An antibody binding this site on a bacterial cupin type-2 domain-containing protein faces a mixed chemical problem. Acidic and basic side chains lie among hydrophobic ones, across both strands and loops, and any polar group that the antibody shields from water needs a new partner.

Target sequence: MSETIQAAGYLARQADTPEVREAWGTLFWMVGEKEMPGAEQTLGVVEIKPGQRNPLHSHPNCEELLFVLSGTCEHLLGDETFQMGPGSVIRIPRGVKHWARCTSDEPLRAVIAFSAPDRRAINHEGEGSA

Starting antibody Fv: VH: QVQLQESGPGLVKPSETLSLTCTVSGFSASTRAVHWVRQAPGKGLEWLGVINASGEKDYNTPFTSRLTISVDTSKNQFSLKLSSVTAADTAVYYCARRHLMYFDHWGQGTLVTVSS VL: EIVLTQSPDFQSVTPKEKVTITCRASQSVYKNLHWYQQKPDQSPKLLIKHASTLESGIPSRFSGSGSGTDFTLTINSLEAEDAATYYCQQAYSSIITFGQGTKLEIK

The two are predicted to dock like this:
């Protein structure tokens, strides 16, 4: 059912989307070149556990938007941090290093959107750490 | 208006610790960071490291064992310490503010000479 | 580490001439390549960001191009005040690097 729906190319539901589980949270990739052949963008949902963050990373081929659905976070963008709550959005330009840390007792849930269907990610965690 | 000012001793003896301060104005050290960059006489620019606004540090590989970068947000000051210096550490030391990927503001630099 | 190699190291130039400086990255940095001018006894000054975007207040005779590994800074009608050392820089990696520099002198 889910492969057939994604091969048909137009509608996805998070409840039917495979979980990509990480130690810090969960990703749900709903739209992209694999999920919906012919798509021109990527869209998913990220859930970040209280007190946790995703790894420092960047997207060399696309811009990202992160729109908070629930919870709160501290969002690193380059060298700056921003406090975000529900209804706020941050634009992450191509190539900029970033992460989001959940600062609420409930998980952070956010929509993540990317300007390319084949979003790439470069993990920078541990580069030059002291 | 953004300003960055390096300060510290101009002369340091070999094997001792070089200590510098970057005092900033026009922005808060609690939300922005500065990077440390140095330039040996007649040579090019060498990036040393940064402490970001979240307190995370990145140090250039050759310096990971000798470099400490810190921030005092109440004083709007960043500090650099480089231990066990040699003549090779003689340089003009800059602090510079990065906007996303590039340095949009630089301090005037301070020369530190390592000599007996 | 991403190594940035500039060419030439040094160039003696004539006013009004077109000058081209190159920067080659050891791996793709996409458009994360920026250019600075440094005059003697001064701090570096940003000229070009994101490979090709002119910084505010910089004369239009300066331009930049390229993506990936090969980048060019162009001065289309050199003026005497452009005698300086020029550096490229990337922050694609968390370890930031600069090119070795290109010194321009007026004949």

Structures and binding effects here are all computed rather than measured, so they may be mistaken. Residues marked heavy or light belong to the antibody, and numbering runs sequentially along each chain.

## Step 1: light S94D

Light S94, in CDR-L3, rests against target E127 and hydrogen-bonds to it through both backbone and side chain. How would you summarise the consequence of S94D for binding?

Prediction: Greatly reduced binding.

The variant has no reliably modelled pose. A likely reason is that aspartate replaces a hydrogen-bond donor with a negative charge beside a glutamate. The starting design remains the current lead.

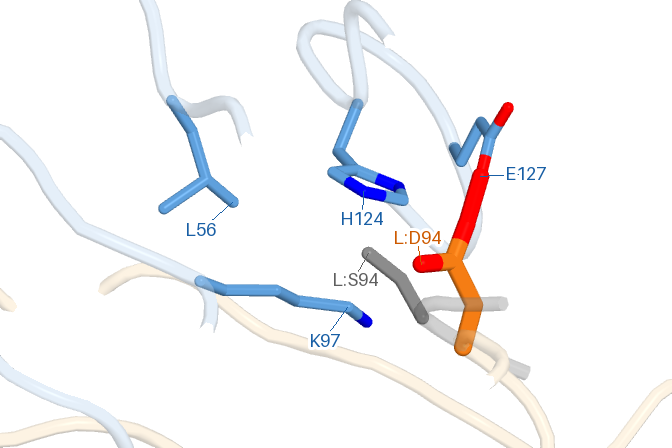
Light S94D with target L56, K97, H124 and E127, showing the old side chain in gray, the new one in orange and target residues in blue. The close-ups each come from a single predicted structure, whose polar contacts are dashed; some don't hold up in repeat predictions, and the text doesn't count them.

## Step 2: heavy L100I

Heavy L100, in CDR-H3, lies against target L77 and V96. Which word fits the binding of the L100I variant, stronger or weaker?

Prediction: Stronger.

Isoleucine keeps those contacts and adds a backbone hydrogen bond to target E80. The pose shifts: heavy H99 also bonds to E80, and heavy D58 forms a salt bridge with target K97, though it nears the like-charged E127. Light Y30 leaves target P60 and R120, and light A91 loses its backbone bond to target K97. Branching closer to the backbone may suit this hydrophobic patch better. The mutation is carried forward.

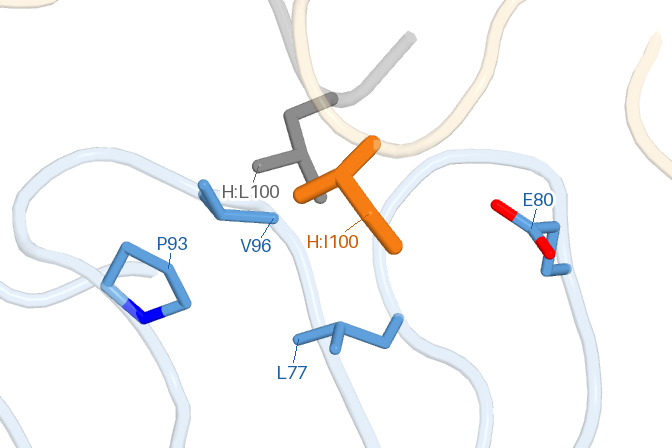
Heavy L100I with target L77, E80, P93 and V96.

## Step 3: light Y92W

In the current lead, light Y92 of CDR-L3 hydrogen-bonds to the backbone of target P60 and leans on R94 and G95. What is the effect of Y92W on binding?

Prediction: Strongly negative.

No dependable pose emerges. Tryptophan lacks the hydroxyl, and its larger ring may not fit against this target loop. Tyrosine stays.

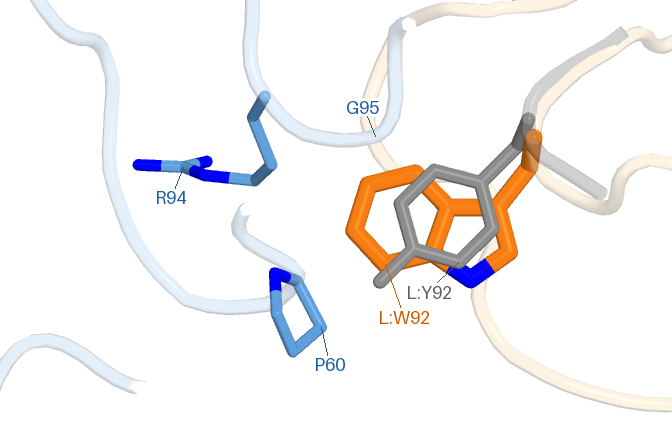
Light Y92W, laid onto the earlier design's pose, with target P60, R94 and G95.

## Step 4: heavy R98H

Heavy R98, in CDR-H3, presses against target D79 and forms a salt bridge with it. What does R98H mean for binding?

Prediction: Greatly reduced binding.

The antibody cannot be placed with confidence. Histidine is shorter and mostly uncharged at neutral pH, so it probably cannot replace arginine as the aspartate's partner. The current lead is unchanged.

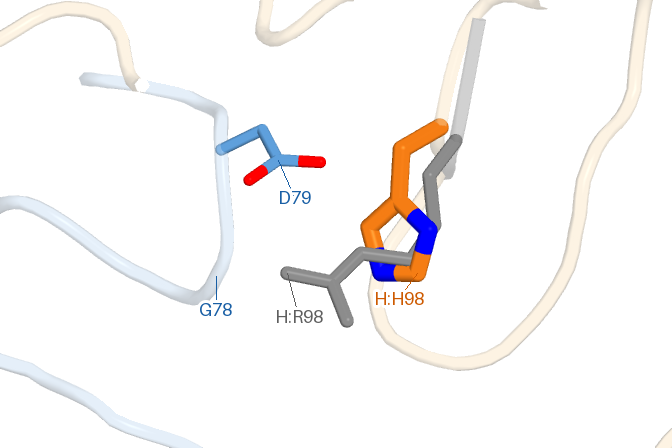
Heavy R98H, laid onto the earlier design's pose, with target G78 and D79.

## Step 5: light Y30G

Light Y30, in CDR-L1, now rests on target R94. Is binding stronger or weaker with Y30G?

Prediction: Much weaker.

Glycine makes no lasting contact with the target. An aromatic ring offers arginine a broad surface to lie against, and losing it probably explains part of the cost. Glycine may also loosen the loop. The mutation is dropped.

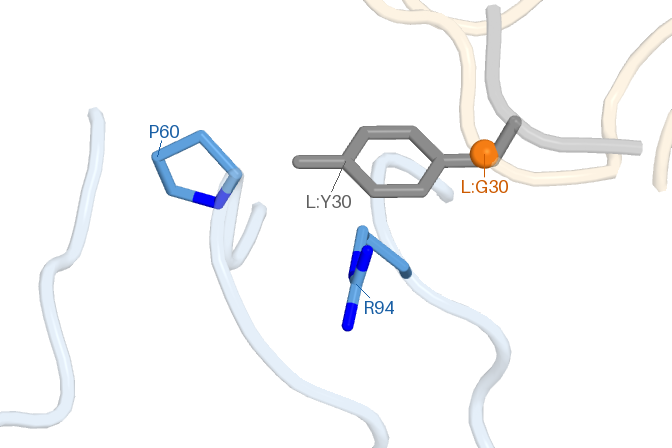
Light Y30G with target P60 and R94.

## Step 6: heavy R32N

Heavy R32, in CDR-H1, lies alongside target E80 in a salt bridge. What effect does R32N have on binding?

Prediction: Strongly negative.

The modelled complex becomes uncertain. Asparagine can form hydrogen bonds, but it lacks the charge and reach that this glutamate seems to need. Arginine is retained.

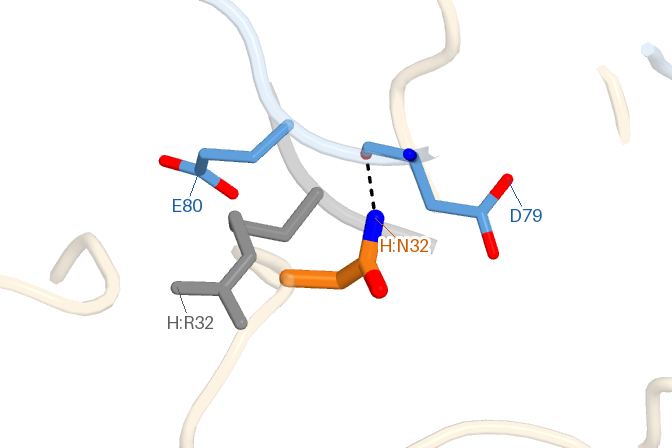
Heavy R32N with target D79 and E80.

## Step 7: heavy S54G

Heavy S54, in CDR-H2, sits against target W99. How would you sum up binding after S54G?

Prediction: Enhanced binding.

Glycine only grazes target L76 and W99, so its own contacts do not explain the gain. Nearby, heavy N52 settles against target L76 and D79, and heavy A53 regains a backbone-to-backbone hydrogen bond with D79, while heavy M101 loses touch with target V96. Glycine's flexibility may let CDR-H2 seat more closely. This variant becomes the current lead.

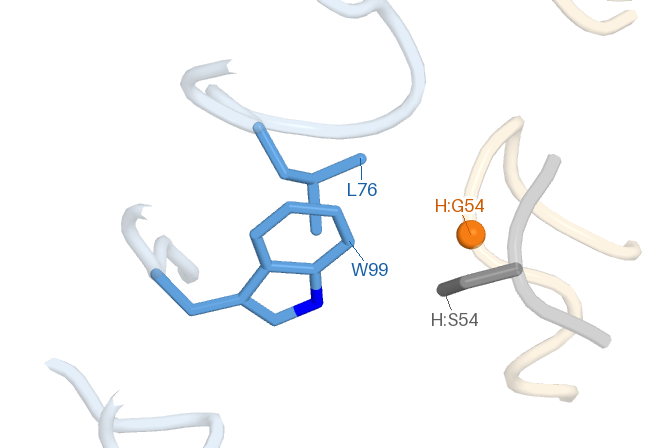
Heavy S54G with target L76 and W99.

## Step 8: heavy A33G

Heavy A33, in CDR-H1, touches target D79. Does A33G make binding stronger or weaker?

Prediction: Stronger.

The glycine backbone hydrogen-bonds to the backbone of target D79. Removing the methyl group plausibly lets the main chains approach closely enough to pair. The mutation joins heavy L100I and S54G in the current lead.

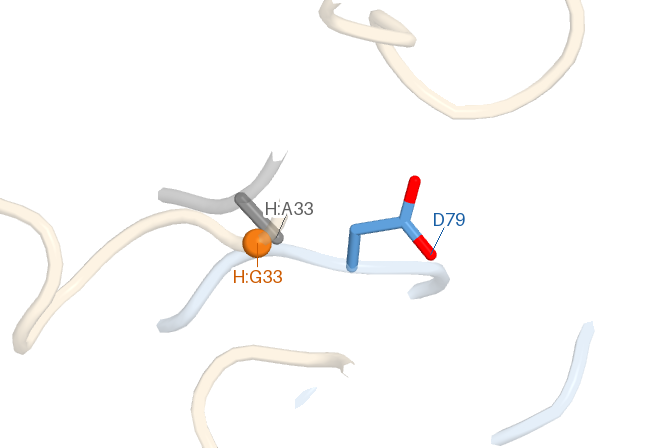
Heavy A33G with target D79.

## Step 9: heavy E56I

Heavy E56, in CDR-H2, forms a salt bridge with target R53, hydrogen-bonds to W99 and touches L56, with the target's like-charged E125 close by. What is the effect of E56I on binding?

Prediction: Strongly negative.

Isoleucine keeps only the contact with target L56. The lost salt bridge and hydrogen bond apparently outweigh any relief from charge repulsion. Glutamate stays.

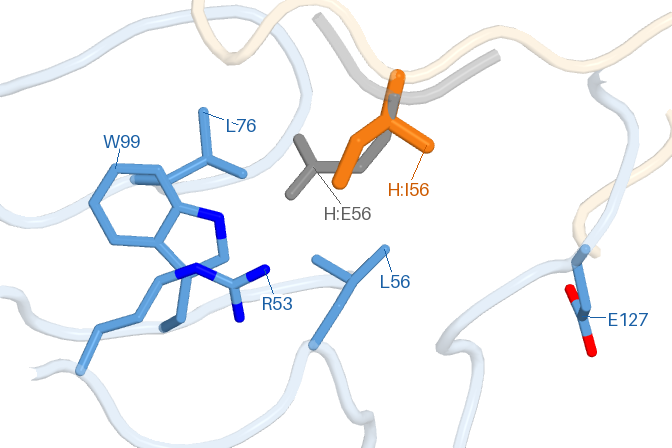
Heavy E56I with target R53, L56, L76, W99 and E127.

## Step 10: heavy G33H

Heavy G33 pairs its backbone with that of target D79. What is the consequence of G33H for binding?

Prediction: Greatly reduced binding.

No trustworthy pose results. If even alanine's methyl group hinders a close approach here, a histidine ring would be expected to obstruct it much more. The current lead keeps glycine.

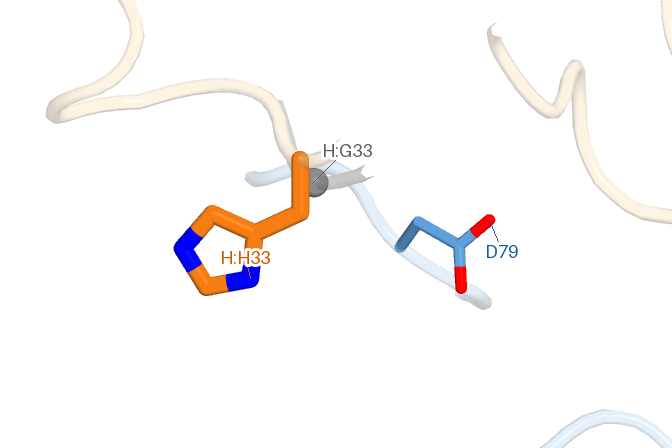
Heavy G33H, laid onto the earlier design's pose, with target D79.

## Step 11: light Y30A

Light Y30 still lies against target R94. Would you call the Y30A variant's binding stronger or weaker?

Prediction: Weaker.

Alanine finds no consistent target contact. Light Y92 also loses touch with target G95, and light S94 loses a hydrogen bond to target K97. Like glycine, alanine seems too short to replace the ring. The penalty is milder than glycine's, although the comparisons use different leads. Tyrosine is kept.

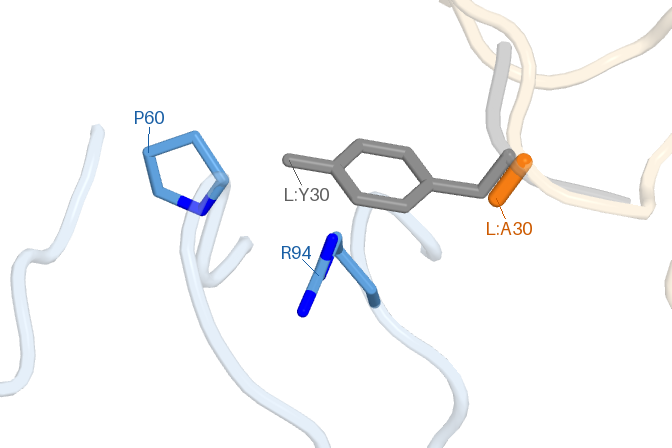
Light Y30A with target P60 and R94.

## Step 12: heavy Y59H

Heavy Y59, in CDR-H2, only brushes target G128. What is the effect of Y59H on binding?

Prediction: Neutral.

Histidine sits more fully against target G128, yet predicted binding is about equal, suggesting that this contact contributes little. The mutation is not carried forward.

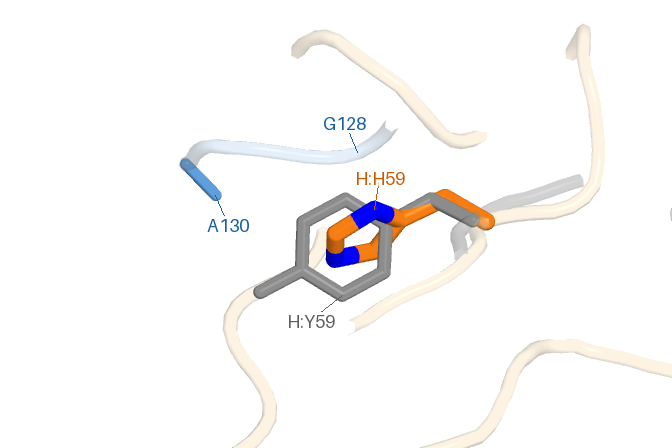
Heavy Y59H with target G128 and A130.

## Step 13: light Y92H

Light Y92 bonds to the backbone of target P60 and contacts R94 and G95. How would you summarise binding with Y92H?

Prediction: Reduced binding.

Histidine retains only the contact with target R94. Since both a larger and a smaller ring fare worse, tyrosine probably has the size and hydroxyl placement to span this spot. The current lead stands.

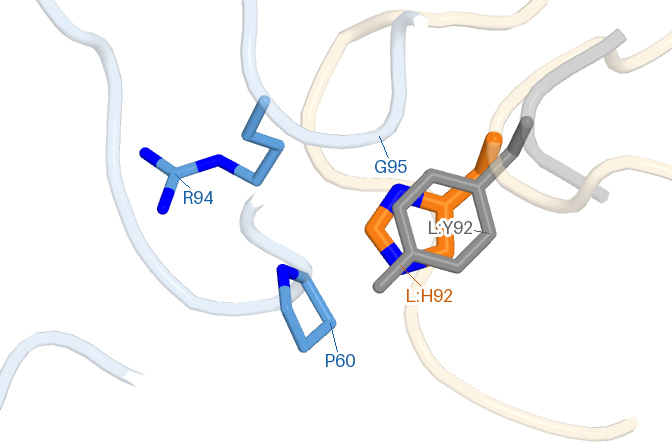
Light Y92H with target P60, R94 and G95.

## Step 14: heavy I100L

Heavy I100 now nestles among target L77, E80, F82, P93 and V96, with a backbone hydrogen bond to E80. Is binding stronger or weaker when I100L restores the starting residue?

Prediction: Weaker.

Leucine touches only target L77. Heavy H99 loses its bond to target E80, and light Y92 its contact with target G95. As in step 2, shape appears to matter, since these side chains are isomers. Isoleucine stays.

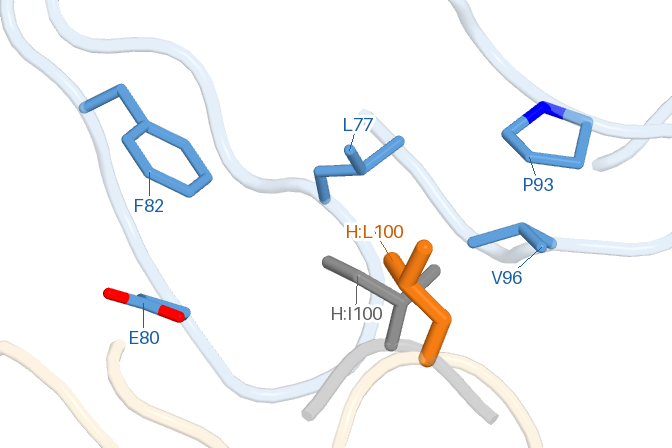
Heavy I100L with target L77, E80, F82, P93 and V96.

## What the predictions favor

The best design overall is the lead from step 8, carrying heavy A33G, S54G and L100I. It is predicted to bind far better than the start, with a confidently modelled interface.

Final antibody Fv: VH: QVQLQESGPGLVKPSETLSLTCTVSGFSASTRGVHWVRQAPGKGLEWLGVINAGGEKDYNTPFTSRLTISVDTSKNQFSLKLSSVTAADTAVYYCARRHIMYFDHWGQGTLVTVSS VL: EIVLTQSPDFQSVTPKEKVTITCRASQSVYKNLHWYQQKPDQSPKLLIKHASTLESGIPSRFSGSGSGTDFTLTINSLEAEDAATYYCQQAYSSIITFGQGTKLEIK

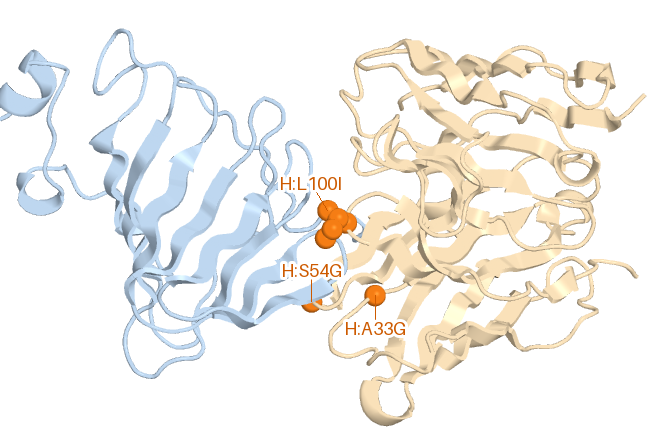
The whole final complex, with the target in pale blue, the antibody in pale orange and side chains that differ from the start as orange spheres.

The predictions favor an interface centered on target D79 and E80. Long, positive side chains at heavy R98 and R32 pair with these acids, supported by hydrogen bonds from heavy H35 and H99. The backbones of heavy G33 and A53 bond to target D79, and that of heavy T31 to target T81. Glycine is preferred at heavy 33 and 54, probably because it allows a close approach, and isoleucine at heavy 100 fits the neighboring hydrophobic patch.

Around this center, the predictions favor glutamate at heavy 56 for target R53 and W99, tyrosines at light 30 and 92 against target R94, and a small, neutral serine at light 94 for target K97. Heavy 59 accepts either tyrosine or histidine. They argue against breaking the salt bridges, adding bulk at heavy 33, using leucine at heavy 100, replacing either of those light-chain tyrosines, or placing an acid at light 94.